The target is a pyridoxamine 5'-phosphate oxidase N-terminal domain-containing protein from Paenibacillus, possibly a single domain of it. Its binding site spans helices, strands and loops, and mixes charged side chains with aliphatic and aromatic ones.

Target sequence: MLKTEQLEERIVKVLEDNDVCSFGTVSGNQPRVRYMALLHEGMTVYLATNSKTDKVDELKENNNVFVLVGYDGRKSDEILQIAAKAEVCEDRSLREKLWNAKFEAWFKGPHDPEYVILKVTPTRVEFYEGSTEPQVWEK

The binder is a 71-residue miniprotein with this starting sequence: MVERLRAELKRLLQQFAAATSHADQMAYAFQVLRVMSKLDRETGGKFRLSEEEFGPEYVAAFRAFAKKNIQ

Predicted structure:
Amino acid sequence: MLKTEQLEERIVKVLEDNDVCSFGTVSGNQPRVRYMALLHEGMTVYLATNSKTDKVDELKENNNVFVLVGYDGRKSDEILQIAAKAEVCEDRSLREKLWNAKFEAWFKGPHDPEYVILKVTPTRVEFYEGSTEPQVWEK
Amino acid sequence: MVERLRAELKRLLQQFAAATSHADQMAYAFQVLRVMSKLDRETGGKFRLSEEEFGPEYVAAFRAFAKKNIQ
């Protein structure tokens, strides 16, 4: 069993090693899930999305979200199940700071008017290593 | 290492375009994104997915697929 600092380091490493995640939102009483490109700073998750998607409006009504990390088309033993709160960030300097070349798939650059950042703040993370019981981080 | 990553990205984009199943397309698309992330890191954030360097038709096909399947 890891101490909190060591567990956070392991979680951050998994976030660093993965370029895509599954992102869950709630619309009314209905869960919705899709793949999204993944960024992070420390334990904070950042997701780039198009400002015109239903996700932006859904998050204003219900900011409870879930992130599944650890599958990117390769076999992986390390999985994160992340319960979190999300907020839409339209700040220009944040968009420029977080710009990543992989976002070239969706956006023309950090100044693309449709490029929006979701800030996803974990409240509980379950870290799985293979089939063992998870180690749990809580805010 | 940047030159090798750029060559790998060119190869992956061609393999993506040649793939005929959705599963293979997704697998290649994830690998493209991974190499782009490595290029971002190795170039200090200066890497751009240039149509001139990587081929307009390949870049367009990948972008269309990514927009539909990874949001």

All structures and effects on binding described here are inferred by computation, and none has been measured. Each design is built from, and compared with, the best one so far, called the incumbent. Substitutions always refer to the binder.

Design 1 combines Arg41Tyr in helix 2 with Lys67Arg in helix 3. Arg41 has no lasting contact with the target, while Lys67 lies against target Trp106. What happens to binding?

Prediction: Affinity is about the same, and the starting design remains the incumbent. Tyr41 finds no steady partner either. Arg67 stays on Trp106 and adds a hydrogen bond to the backbone of target Ala105, without evident benefit.

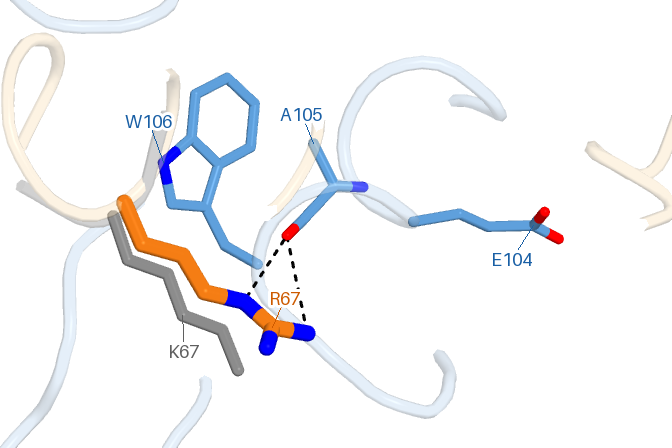
Lys67Arg beside target Glu104, Ala105 and Trp106, with the old side chain in gray, the new one in orange and the target's residues in blue. The close-ups each come from a single predicted structure, whose polar contacts are dashed; the description keeps to bonds found in a majority of the models.

Design 2 makes Gln71Phe at the binder's C-terminus. The glutamine rests on target Arg34, pairs backbone to backbone with target Tyr35, and hydrogen-bonds through its backbone to target Thr49. How does a ring fare here?

Prediction: The design is predicted to bind more weakly and is dropped. Only the pairing with Tyr35 survives, which suggests that the bulkier, rigid side chain unsettles the tail's fit against the target's strands.

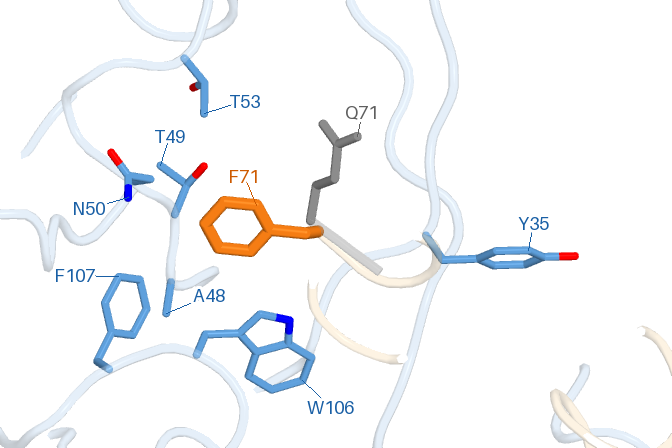
Gln71Phe with nearby target residues, including Tyr35, Thr49 and Trp106.

Design 3 pairs Asp40His in helix 2 with Lys67Arg. Asp40 touches target Asn100 and Ala101 and hydrogen-bonds to the latter's backbone, while Lys67 contacts target Trp106. What is the net effect?

Prediction: Affinity holds level, so neither substitution is kept. His40 adds packing and a backbone hydrogen bond at target Trp99, and Arg67 bonds to target Ala105, but binder Phe62 loses its contact with that alanine. Gains and losses may cancel.

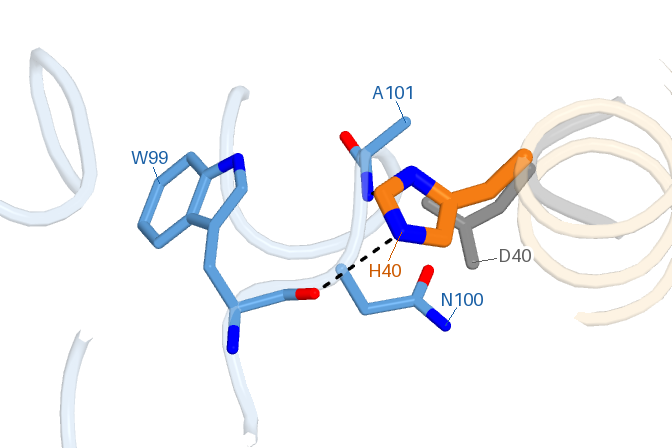
Asp40His near target Trp99, Asn100 and Ala101.

Design 4 carries Arg41Tyr alone, replacing a helix 2 arginine that has no steady target partner. What does this do?

Prediction: The modelled interface is essentially unchanged, and the incumbent stays. The tyrosine also fails to engage the target, which probably explains the indifference in this background.

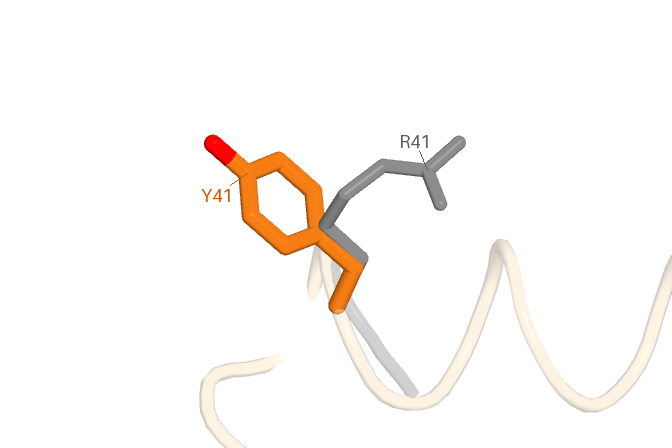
Arg41Tyr, with no target residue close enough to be drawn.

Design 5 introduces Phe47Arg in the loop after helix 2, where the phenylalanine covers target Ala101. How does the interface respond to a charge here?

Prediction: Predicted affinity falls, and Phe47 is retained. Arg47 only grazes target Ala101 and Glu104, and the salt bridge from binder Arg48 to Glu104 disappears. A charged group is probably a poor cover for alanine's methyl and may also disturb the neighbouring arginine.

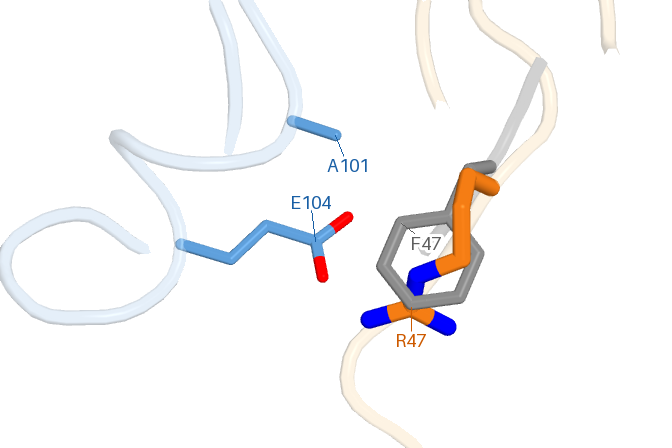
Phe47Arg beside target Ala101 and Glu104.

Design 6 makes Leu49Gln in the same loop. Leu49 hydrogen-bonds through its backbone to target Glu104. What follows from a polar side chain?

Prediction: Affinity shows little change, and the substitution is not adopted. The bond persists, as one made by the main chain can. Other contacts are traded: binder Ser37 gains a hydrogen bond to target Lys102, for example, while binder Arg34 loses its salt bridge to target Asp19.

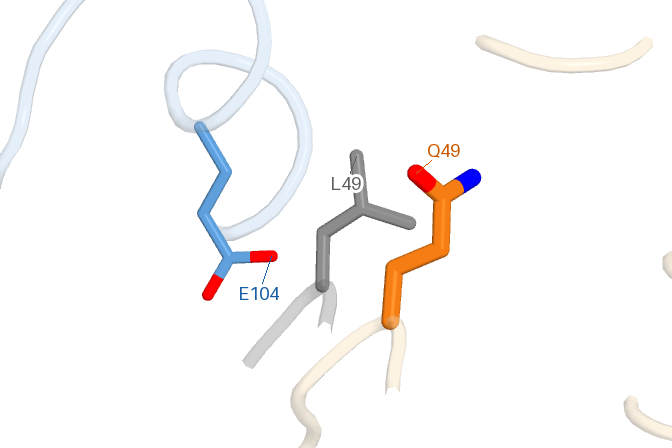
Leu49Gln next to target Glu104.

Design 7 tests Met26Asp in helix 2, where the methionine lies against target Tyr35. What is the result?

Prediction: The modelled interface deteriorates, so Met26 stays. Aspartate scarcely reaches Tyr35, and a new contact between binder Ala27 and target Gly73 does not compensate. The aromatic ring likely suits a long, nonpolar partner better than a short, charged one.

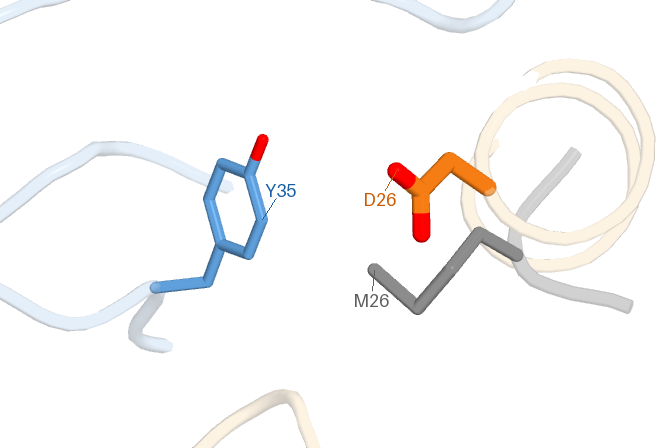
Met26Asp beside target Tyr35.

Design 8 combines Asp40Tyr and Lys67Tyr. Asp40 meets target Asn100 and bonds to the backbone of target Ala101, and Lys67 rests on target Trp106. How do two tyrosines compare?

Prediction: Predicted affinity decreases, and the pair is discarded. Tyr40 reaches target Trp99 but gives up the hydrogen bond, while Tyr67 still touches Trp106. Elsewhere, contacts form with target Gly73, but links to target Asp19, Lys102 and Glu104 are lost. The rings may shift the binder, though neither can be blamed individually.

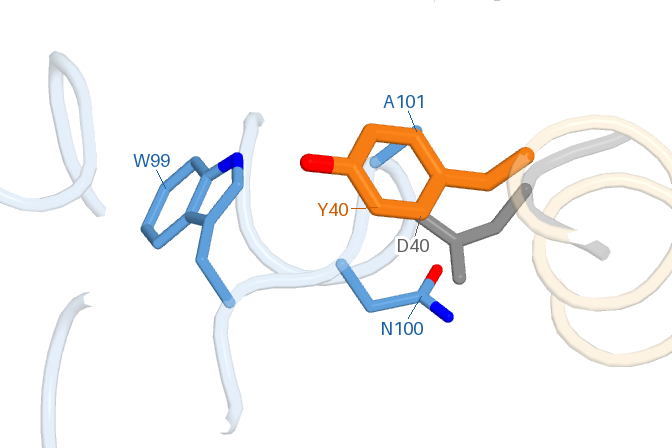
Asp40Tyr near target Trp99, Asn100 and Ala101.

Design 9 makes Arg34Asn and Asp40Glu in helix 2. Binder Arg34 forms a salt bridge with target Asp19 and bonds to the backbone of target Asp17, but sits near the like charge of target Arg74. Asp40 contacts target Asn100 and Ala101. Where does the balance lie?

Prediction: Affinity is roughly unchanged, and the incumbent stands. Asn34 hydrogen-bonds to Asp19 and Arg74, and Glu40 bonds to both Asn100 and Ala101. These gains and the relief of repulsion may offset the missing salt bridge and two hydrogen bonds lost at target Glu104.

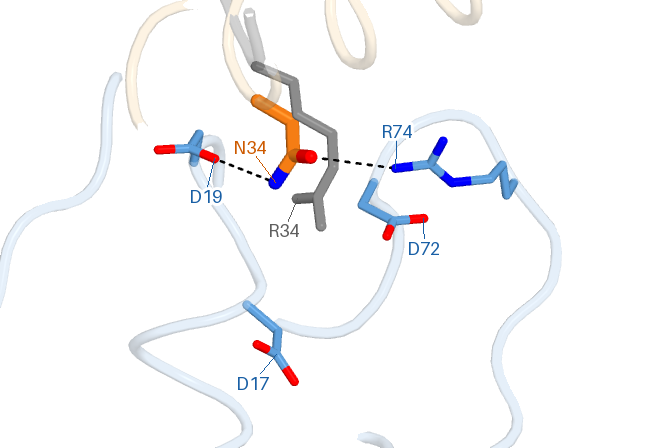
Arg34Asn among target Asp17, Asp19, Asp72 and Arg74.

Design 10 carries Phe30Leu in helix 2. The phenylalanine touches target Val20, Tyr35 and Asp72. What does a smaller hydrophobic residue do?

Prediction: The design is expected to bind about as well and is not kept. Leu30 holds Val20 and Asp72 but leaves Tyr35, while binder Arg41 gains a salt bridge to target Glu16. The ring appears dispensable.

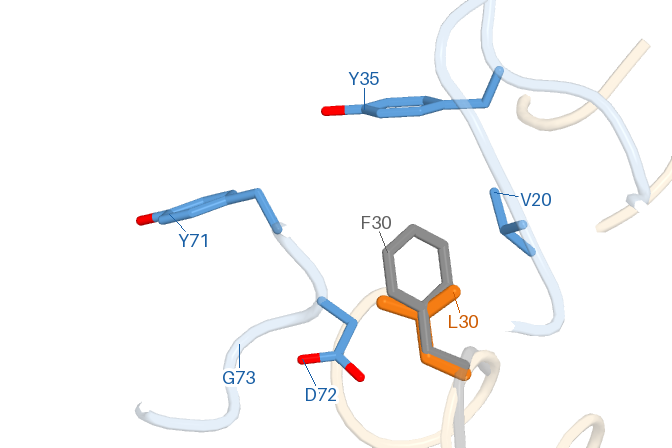
Phe30Leu with target Val20, Tyr35 and Asp72 among its neighbours.

Design 11 joins Phe30Arg, at that same patch, with Arg63Lys in helix 3. Arg63 lies on target Ala105 and hydrogen-bonds to the backbone of target Glu104. How does this pair fare?

Prediction: Predicted affinity rises, and this becomes the incumbent. Arg30 packs against target Val20 and Asp72, and Lys63 keeps Ala105 but loses the hydrogen bond. The bridge from binder Arg41 to target Glu16 appears again, though it brought no net gain with Leu30. Arginine may suit position 30 by offering a nonpolar stem to the valine and a positive charge near the aspartate, but neither substitution is tested alone.

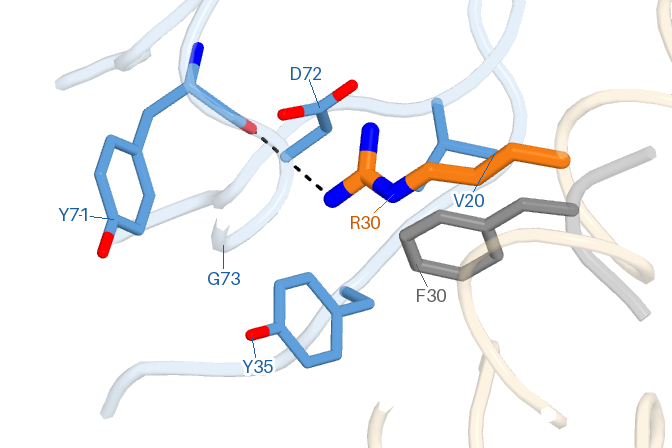
Phe30Arg with target Val20, Tyr35 and Asp72 among its neighbours.

Design 12 adds Asp40Glu and the loop substitution Arg48Asp. Asp40 contacts target Asn100 and Ala101, and Arg48 forms a salt bridge with target Glu104. What happens?

Prediction: This design is predicted to bind more weakly and is set aside. Glu40 touches only Asn100, and Asp48 hardly meets Glu104. Replacing an attractive charge pair with two acids is a plausible cause, although the lost bond to Ala101 may contribute.

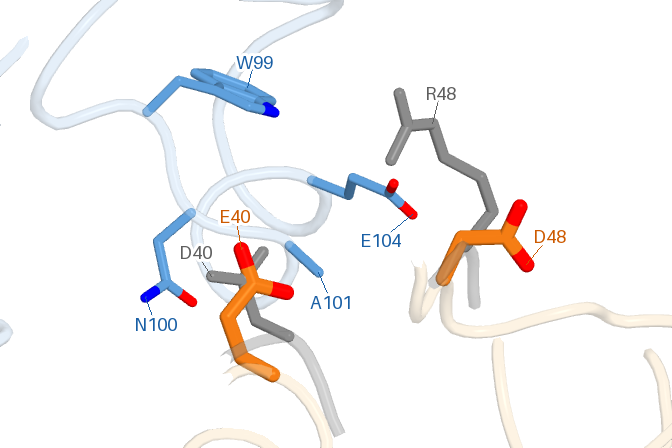
Asp40Glu and Arg48Asp near target Trp99, Asn100, Ala101 and Glu104.

Design 13 makes Asp40His alone, replacing the aspartate that touches target Asn100 and bonds to the backbone of target Ala101. What is its effect on the present incumbent?

Prediction: The modelled interface improves, and His40 is carried forward. It packs along target Trp99, Asn100 and Ala101, bonding to the backbones of both Trp99 and Ala101. Its compact polar ring seems to add surface while preserving the hydrogen bonding that tyrosine lost. Design 3 showed no gain from similar contacts, but it had Arg67 and a different background.

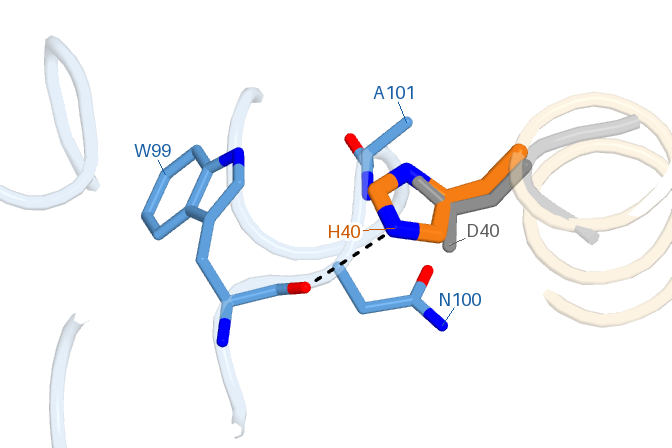
Asp40His beside target Trp99, Asn100 and Ala101.

Design 14 combines Phe62Met and Lys67Glu in helix 3, where Phe62 touches target Ala105 and Lys67 lies on target Trp106. How does binding respond?

Prediction: Predicted affinity falls sharply, and both substitutions are rejected. Met62 has no stable target contact, and Glu67 only brushes Trp106. Helix 3 probably loses much of its grip, though the two effects cannot be separated.

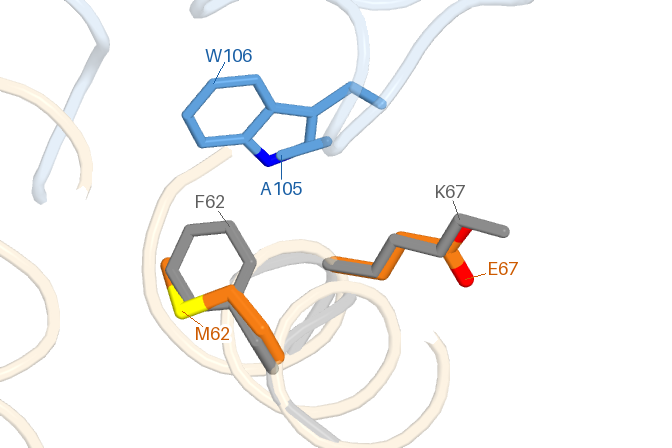
Lys67Glu and Phe62Met near target Ala105 and Trp106.

Design 15 makes Lys67Phe alone. What comes of offering target Trp106 an aromatic neighbour in place of the lysine?

Prediction: The design is predicted to bind far more weakly, so Lys67 stays. Phe67 still packs against Trp106, and the contacts do not explain the drop. Arginine was tolerated here, whereas designs with tyrosine or glutamate fared worse, which suggests a preference for a long, flexible, positive side chain.

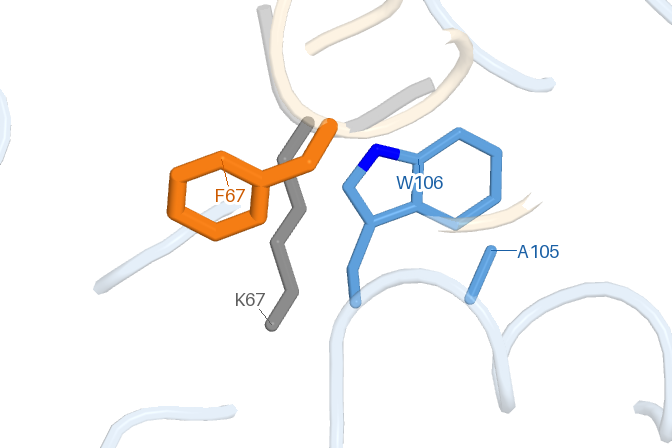
Lys67Phe beside target Ala105 and Trp106.

Design 16 pairs Arg34Tyr with Phe47Tyr. In the incumbent, binder Arg34 forms salt bridges with target Asp17 and Asp19 and bonds to the Asp17 backbone, while Phe47 only skims target Ala101 and Glu104. What is the outcome?

Prediction: Predicted affinity decreases steeply, and the incumbent is retained. Tyr34 merely rests on Asp19, and Tyr47 remains marginal. Lost polar bonding at position 34 is the likelier cause, since asparagine, which was tolerated, made hydrogen bonds of its own. The pairing leaves this uncertain.

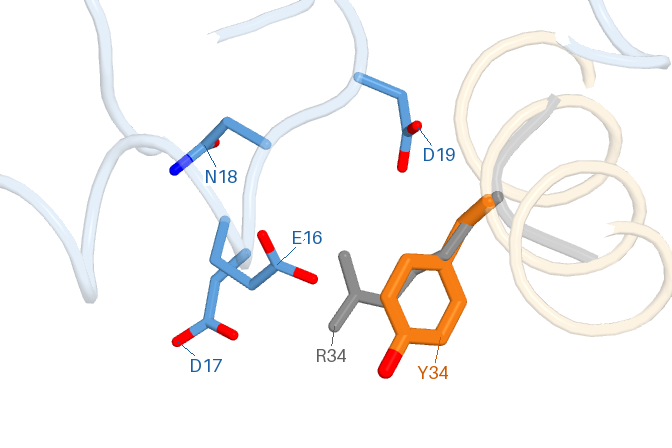
Arg34Tyr near target Glu16, Asp17, Asn18 and Asp19.

Design 17 applies Arg41Tyr to the incumbent, in which Arg41 makes only glancing contact with target Glu16. What does the substitution do in this setting?

Prediction: Predicted affinity increases, making this the new incumbent. Tyr41 lightly touches target Leu39 and Asn100. Binder Arg34 gains a hydrogen bond to the Glu16 backbone, and binder Ser37 switches its bond from target Asp19 to Asn100. Because the same substitution was neutral in design 4, the benefit probably comes from a subtle repositioning of helix 2 that depends on the intervening changes.

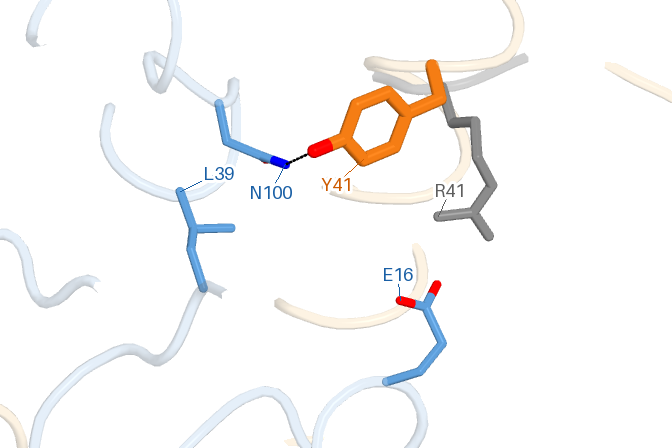
Arg41Tyr near target Glu16, Leu39 and Asn100.

Design 17 is the best overall, carrying Phe30Arg, Asp40His, Arg41Tyr and Arg63Lys. It is predicted to bind far more tightly than the starting design, and its interface is modelled with confidence.

Final sequence: MVERLRAELKRLLQQFAAATSHADQMAYARQVLRVMSKLHYETGGKFRLSEEEFGPEYVAAFKAFAKKNIQ

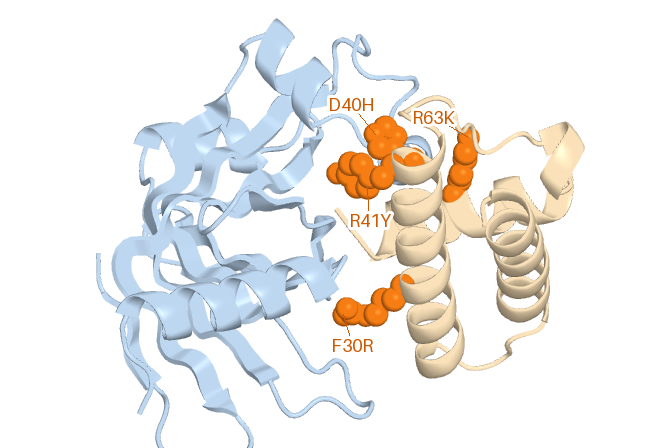
The whole final complex, with the target in pale blue, the binder in pale orange and the side chains that differ from the start as orange spheres.

Against this target, the predictions favor a helix 2 that matches several distinct patches. It has nonpolar Met26 on target Tyr35, Arg30 across target Val20 and Asp72, and Arg34 or another residue able to bond to the acidic patch around target Asp19. Further along, compact, polar His40 follows the target backbone from Trp99 to Ala101, and Tyr41 helps only in the later background. Binder Leu33 and Met36, never varied, pack against target Lys102.

Beyond that helix, the predictions favor hydrophobic Phe47 over target Ala101, Lys63 on target Ala105 (adopted together with Arg30), and flexible, positive Lys67 on target Trp106. In the tail, Ile70 supplies nonpolar packing and Gln71 pairs with the backbone of target Tyr35. They disfavor aspartate at binder position 26, arginine at 47, and phenylalanine at 67 or 71. Less certainly, because these come from paired substitutions, they also disfavor tyrosine at 34, 40 or 67, an acid at 48 or 67, and methionine at 62.